# Sequence changes in an antibody Fv against the Pan1 EH domain

The target was the EH domain of the actin cytoskeleton-regulatory complex protein Pan1 from Aspergillus fumigatus.

Target sequence: DQAKFEQLFKSAVGDSQTMDGEKAKELLLRSRLPGSELSKIWVLSDTTKSGQLFFPEFALAMYLCNLRITGRELPSTLPDKIKNEVSGM

Starting Fv, numbered sequentially along each chain: VH: QVQLVQSGAEVKKPGASVKVSCKASGYTVTDYDMNWMRQAPGQGLEWMGWISPLLGLITYADKFQGRVTFTLDTSISTAYMELSRLRSDDTAVYYCARLKWVTKSGGVAADIWGQGTLVTVSS VL: DVVMTQSPLSLPVTLGQPASISCRSSQSLVDSEGDNSLHWYLQKPGQSPQLLIYLASNRYSGVPDRFSGSGSGTDFTLKISRVEAEDVGVYYCMQTFELPDTFGQGTKLEIK

Computed backbone of the complex, before any changes:
Amino acid sequence: DQAKFEQLFKSAVGDSQTMDGEKAKELLLRSRLPGSELSKIWVLSDTTKSGQLFFPEFALAMYLCNLRITGRELPSTLPDKIKNEVSGM
Amino acid sequence: QVQLVQSGAEVKKPGASVKVSCKASGYTVTDYDMNWMRQAPGQGLEWMGWISPLLGLITYADKFQGRVTFTLDTSISTAYMELSRLRSDDTAVYYCARLKWVTKSGGVAADIWGQGTLVTVSS
Amino acid sequence: DVVMTQSPLSLPVTLGQPASISCRSSQSLVDSEGDNSLHWYLQKPGQSPQLLIYLASNRYSGVPDRFSGSGSGTDFTLKISRVEAEDVGVYYCMQTFELPDTFGQGTKLEIK
Repeated sequence: DQAKFEQLFKSAVGDSQTMDGEKAKELLLRSRLPGSELSKIWVLSDTTKSGQLFFPEFALAMYLCNLRITGRELPSTLPDKIKNEVSGM
Repeated sequence: QVQLVQSGAEVKKPGASVKVSCKASGYTVTDYDMNWMRQAPGQGLEWMGWISPLLGLITYADKFQGRVTFTLDTSISTAYMELSRLRSDDTAVYYCARLKWVTKSGGVAADIWGQGTLVTVSS
Repeated sequence: DVVMTQSPLSLPVTLGQPASISCRSSQSLVDSEGDNSLHWYLQKPGQSPQLLIYLASNRYSGVPDRFSGSGSGTDFTLKISRVEAEDVGVYYCMQTFELPDTFGQGTKLEIK
């Protein structure tokens, strides 16, 4: 749920607006997904290519983790509409 | 001290449901994930699934998908496992176990187990 | 699913003698950092399982040093250098490398 992810994000970054890649990787590893899948999720989620995640990108990463945990496939690329919505937030 | 204390033994009829509680003490329940396992009489251990309170993720083993529900009440540090449409081969001791991170690469180990809850399903 | 195969399934041992239990996985349990997600548990009669060894070779807190684990990839061994009466029970290996978590069949250790 988005409120839970927002709380998690704020606790991880404090007053910052972004989560650095190492902290994001640490949290994503708790999903128990293979590293290769987490790397793909990272690439899909870092829509600004900054190596850091704003909250919309973090929320996207968590959503993609949930797809895989429930047995659903990851997209190979994000639709342009989704990319624009996440990066423009 | 860290411990997980489970609810008492249950006797159920086929078709009923059972809800087993697992109360955590001595640690912050949202800092660790939790496995649920079961062990039929005289048999080995079988994983039923896990819940990650921090990530809001739940995974059920395929065998139990659609019949099992995991929940967590953080206000009383208590996890629950509910299994529905019971049948005689669900007779087992049910365990909760805390998952501790043991590597930076996401490795986990079940380090603290509840004492187990015997659920007997018989006509 | 990762299949875990233990041997022997029954292990009678003379008190004070060594014991050795084997666990084999159907696939490698080594992650990208070189860690093996293989753990050993003892379930004493009437009790829940207790963690002995994690990541193939690390003793859990409070576990006597007569217990040691070794192995990598697909082949793992638990050794007890001198069996004591309190070591009686069923030993399980467990992998947490890939969901679902799976266990070996168990090895019942008894004093003969």

All structures and effects on binding were inferred from computer predictions, and none was measured.

## Variant 1: VH D31E and L55E

VH Asp31 grazed target Arg30, while VH Leu55 lay against target Arg30 and Met62. Together, D31E and L55E decreased the Fv's predicted affinity.

No reliable pose emerged, so the new contacts were uncertain. A carboxylate may have been a poor replacement for leucine beside a methionine, but the two changes were not separated.

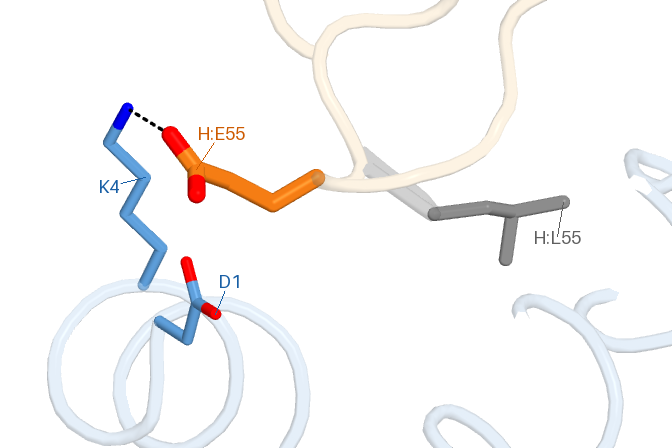
VH L55E near target Asp1 and Lys4, with the old binder overlaid on the new pose, the old side chain gray, the new one orange and target residues blue. Each close-up shows one of several predicted models, with close polar atoms joined by dashes; the text follows the consensus of the predictions, so the two can differ.

## Variant 2: VH L55F, K104F and S105D

VH Leu55 rested on target Arg30 and Met62, and VH Lys104 and Ser105 in CDR-H3 brushed target Leu29. This variant's affinity was estimated to be lower than that of the running best, still the starting design.

Again the Fv could not be placed with confidence. Extra bulk at VH 55 or the more negative CDR-H3 could have been responsible.

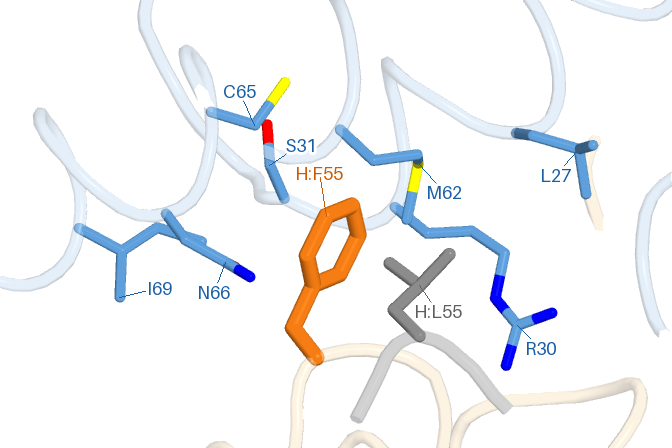
VH L55F among target Leu27, Arg30, Ser31, Met62, Cys65, Asn66 and Ile69.

## Variant 3: VH W101Y and K104L

VH Trp101 leaned on target Arg30, and VH Lys104 just reached target Leu29. The substitutions were predicted to reduce affinity.

The complex was too uncertain for contacts to explain why. Both variants that replaced VH Lys104 had fared poorly, which cast suspicion on losing it, although neither tested that alone.

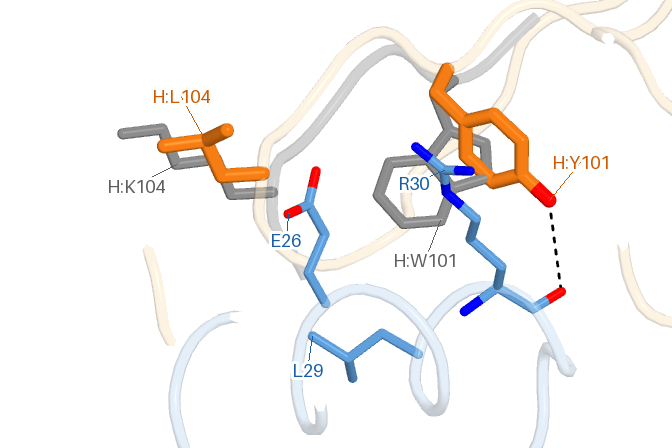
VH W101Y and K104L beside target Glu26, Leu29 and Arg30.

## Variant 4: VH G56D and G106F

VH Gly56 had no consistent contact, and VH Gly106 skimmed target Leu29. Between this variant and the running best, neither was predicted to be the better binder, so the starting design stayed.

VH Asp56 formed a salt bridge with target Lys4 but also approached the like-charged target Asp1. VH Phe106 packed against target Leu29, while VH Leu57 came away from target Asn66 and Ile69. The gains and losses may have cancelled.

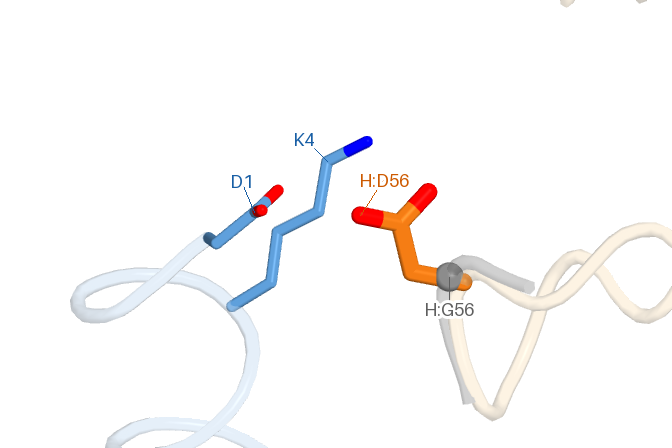
VH G56D with target Asp1 and Lys4.

## Variant 5: VH W101Y and S105Y

VH Trp101 sat against target Arg30, and VH Ser105 made only glancing contact with target Leu29. The computed effect on binding was an increase, and this variant became the running best.

VH Tyr101 kept the packing on Arg30. VH Tyr105 lay against Leu29 and hydrogen-bonded to target Glu22. A ring tipped with a hydroxyl plausibly suited a leucine next to a carboxylate, though the gain belonged to the pair of changes.

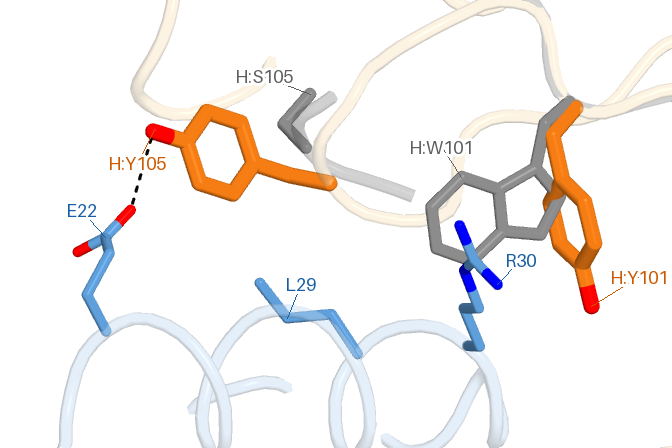
VH S105Y and W101Y with target Glu22, Leu29 and Arg30, the old binder overlaid on the new pose.

## Variant 6: VH P53Q, L54V and Y105R

VH Pro53 grazed target Lys4, VH Leu54 packed against target Leu8, and VH Tyr105 engaged target Glu22 and Leu29. With these changes, the modelled hold on the target loosened.

VH Gln53 stayed marginal, and VH Val54 contacted target Arg30 instead of Leu8. VH Arg105 kept the Leu29 packing and formed a salt bridge with Glu22. Valine may have been too short to reach Leu8, a loss that the new ion pair perhaps could not offset.

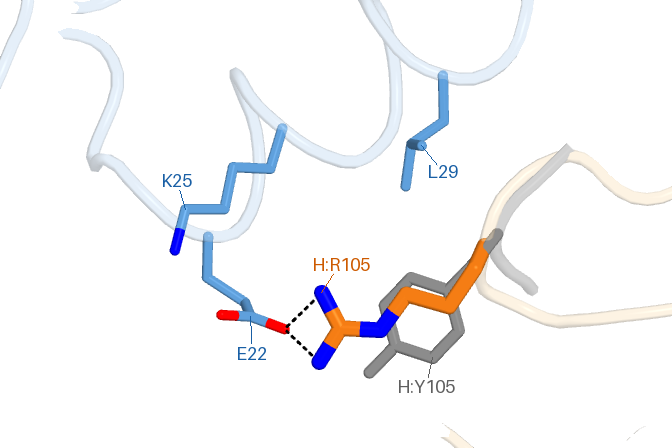
VH Y105R beside target Glu22, Lys25 and Leu29.

## Variant 7: VH Y101R and Y105S

VH Tyr101 rested on target Arg30, and VH Tyr105 spanned target Glu22 and Leu29. Within this Fv, replacing both decreased the predicted affinity.

No dependable pose was found. Removing both rings while bringing a positive charge toward Arg30 may have left too little to anchor this particular design.

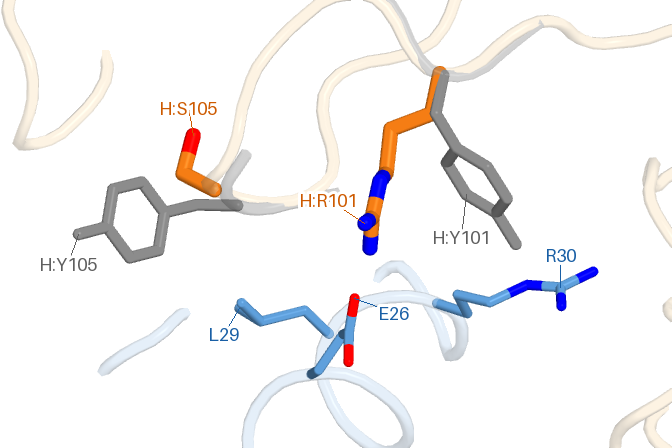
VH Y105S and Y101R with target Glu26, Leu29 and Arg30, the old binder overlaid on the new pose.

## Variant 8: VH S52N and Y105S, VL N36S

Neither VH Ser52 nor VL Asn36 touched the target consistently, whereas VH Tyr105 contacted target Glu22 and Leu29. The variant's affinity was estimated to be higher than that of the running best, and all three changes were carried forward, alongside VH Tyr101.

VH Asn52 hydrogen-bonded to the backbone of target Arg30. VH Ser105 only brushed Leu29, and VL Ser36 made no steady contact. Elsewhere, VH Thr59 gained a hydrogen bond to the backbone of target Ile69 and VH Val108 met target Arg32, although VH Leu55 left target Met62. The backbone bonds may have seated CDR-H2 well enough to make the tyrosine dispensable, but S52N was never tested alone.

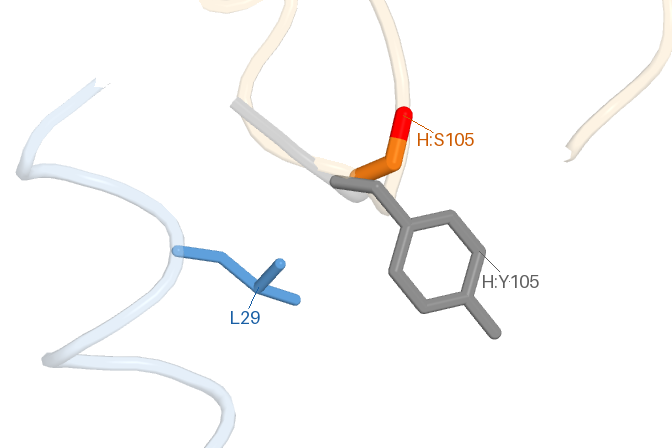
VH Y105S beside target Leu29, the old binder overlaid on the new pose.

## Variant 9: VH Y32D and Y101R

VH Tyr32 lightly touched target Arg30, while VH Tyr101 packed against it and hydrogen-bonded to it. The substitutions slightly enhanced predicted affinity, giving a new running best.

VH Asp32 had no stable contact, and VH Arg101 sat near the like-charged Arg30, so the contacts did not explain the gain. The aspartate may have offset the added charge. Arginine at VH 101 had accompanied a loss in variant 7, so its effect probably depended on the surrounding sequence.

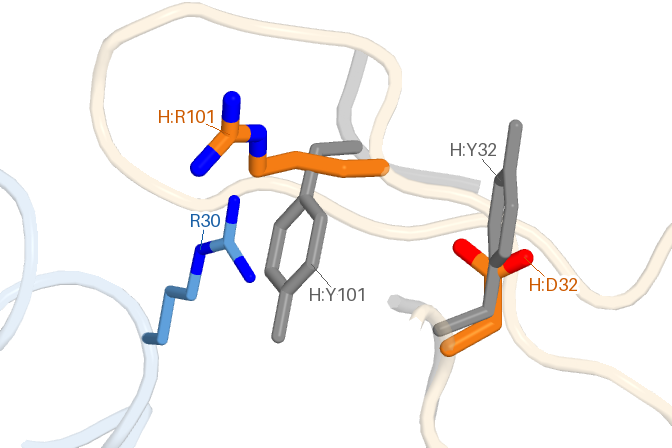
VH Y101R and Y32D with target Arg30.

## Variant 10: VH N35D, VL D101E

VH Asn35 grazed target Arg32, with which VL Asp101 formed a salt bridge. Of the two designs, the better predicted binder was the running best.

VL Glu101 kept the bridge and packed against Arg32, while VH Asp35 found no steady partner. VL Leu99 lost its packing on Arg32, as did VH Leu54 on target Arg30. The longer acid may have disturbed a close fit, or the unpaired aspartate may have been costly.

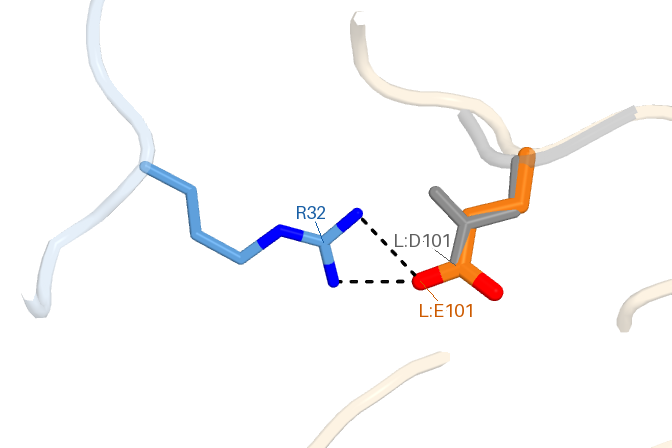
VL D101E with target Arg32.

## Variant 11: VH S105Y, VL D35I

VH Ser105 skimmed target Leu29, and VL Asp35 had no regular contact. The computed binding was essentially unchanged, and neither change was kept.

VH Tyr105 again hydrogen-bonded to target Glu22 and packed against target Glu22, Lys25 and Leu29, while VL Ile35 remained uninvolved. However, VH Trp50 and Thr59 lost their contacts with target Ile69, which VH Leu57 picked up. Gains at one part of the site seemed to be paid for at another.

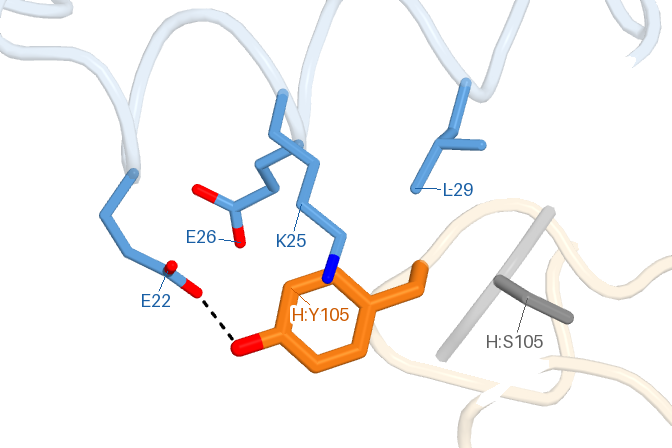
VH S105Y among target Glu22, Lys25, Glu26 and Leu29.

## Variant 12: VH R101Y, S105R and G107S

VH Arg101 lay near target Arg30, VH Ser105 brushed target Leu29, and VH Gly107 had no steady contact. With these changes, the Fv's hold was predicted to loosen.

VH Tyr101 regained its packing and hydrogen bond with Arg30, and VH Ser107 added no contact. VH Arg105 lay on Leu29 but close to target Lys25, and VH Trp50 and Thr59 again let go of target Ile69. Repulsion may have contributed here, although arginine at VH 105 had also accompanied a loss in variant 6, where it found an acidic partner.

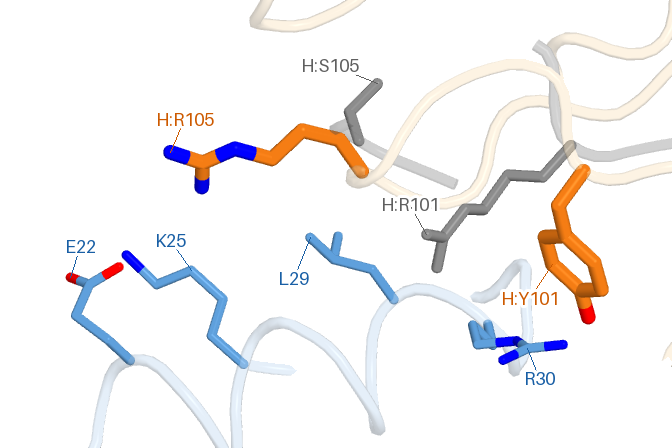
VH S105R and R101Y with target Glu22, Lys25, Leu29 and Arg30.

## Variant 13: VH L57F and R101Y

VH Leu57 packed against target Ser31, Cys65 and Asn66, and VH Arg101 neighboured target Arg30. The changes did not appreciably alter predicted affinity, and the running best stood.

VH Phe57 kept the leucine's contacts and extended to target Arg30 and Ile69, while VH Tyr101 rested on Arg30. Meanwhile VH Leu55 lost Arg30 and Ser31, and VH Trp50 lost Ile69. The larger ring apparently took over surface that its neighbours had already covered.

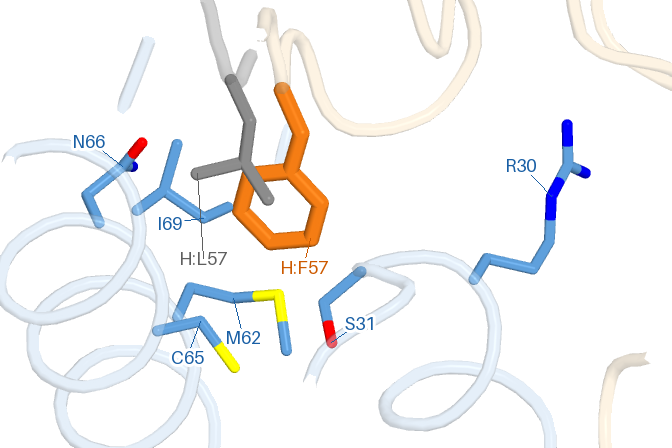
VH L57F among target Arg30, Ser31, Met62, Cys65, Asn66 and Ile69.

## Variant 14: VH I58Y, VL L99Y

VH Ile58 just reached target Ile69 and Thr70, and VL Leu99 lay against target Arg32. This variant's affinity was estimated to be lower than that of the running best.

VH Tyr58 remained peripheral. VL Tyr99 packed against Arg32 and Ile69 and hydrogen-bonded to the backbone of target Ser31. VH Leu57 shifted from target Cys65 and Asn66 to target Met62 and Ile69, suggesting that the added bulk unsettled CDR-H2.

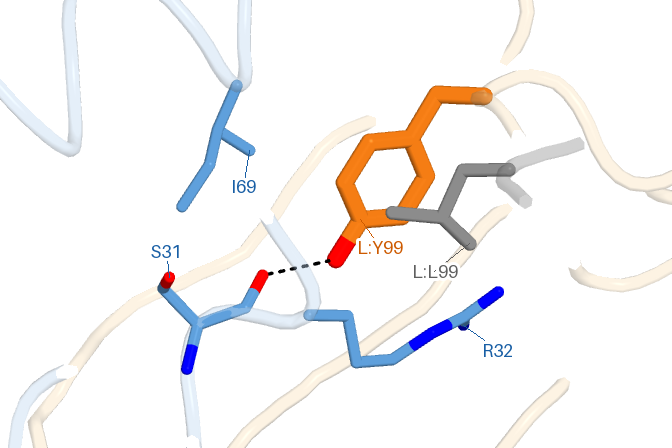
VL L99Y with target Ser31, Arg32 and Ile69.

## The final design and what the target wanted

The overall best was variant 9, which differed from the start by VH Y32D, S52N and W101R and VL N36S. It was predicted to bind far better than the starting Fv, with moderate confidence in the modelled interface.

Final sequence: VH: QVQLVQSGAEVKKPGASVKVSCKASGYTVTDDDMNWMRQAPGQGLEWMGWINPLLGLITYADKFQGRVTFTLDTSISTAYMELSRLRSDDTAVYYCARLKRVTKSGGVAADIWGQGTLVTVSS VL: DVVMTQSPLSLPVTLGQPASISCRSSQSLVDSEGDSSLHWYLQKPGQSPQLLIYLASNRYSGVPDRFSGSGSGTDFTLKISRVEAEDVGVYYCMQTFELPDTFGQGTKLEIK

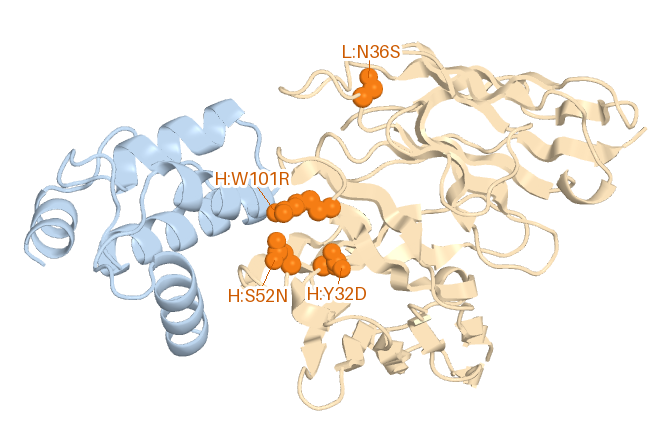
The final complex, with the target pale blue, the binder pale orange and side chains that differ from the start as orange spheres.

The predictions favored an interface built around target Arg30, Ser31 and Arg32 and the nearby helical surface from Met62 to Ile69. CDR-H2 carried most of it, with an aromatic at VH Trp50 and aliphatic side chains at VH Leu54, Leu55 and Leu57. Small polar side chains at VH Asn52 and Thr59 bonded to the target backbone. Around target Arg32, the favored arrangement was a short acid at VL Asp101, nonpolar packing from VL Leu99 and VH Val108, and a backbone hydrogen bond from VL Thr96.

CDR-H3 was more permissive, accepting tyrosine or arginine at VH 101 and serine or tyrosine at VH 105, depending on context. The predictions disfavored variants that shortened VH Leu54, replaced VH Leu55 or Lys104, put arginine at VH 105, or enlarged VL Leu99 or Asp101, though each of these came with other changes. Extra rings and salt bridges often brought no predicted gain when existing CDR-H2 contacts were lost along the way.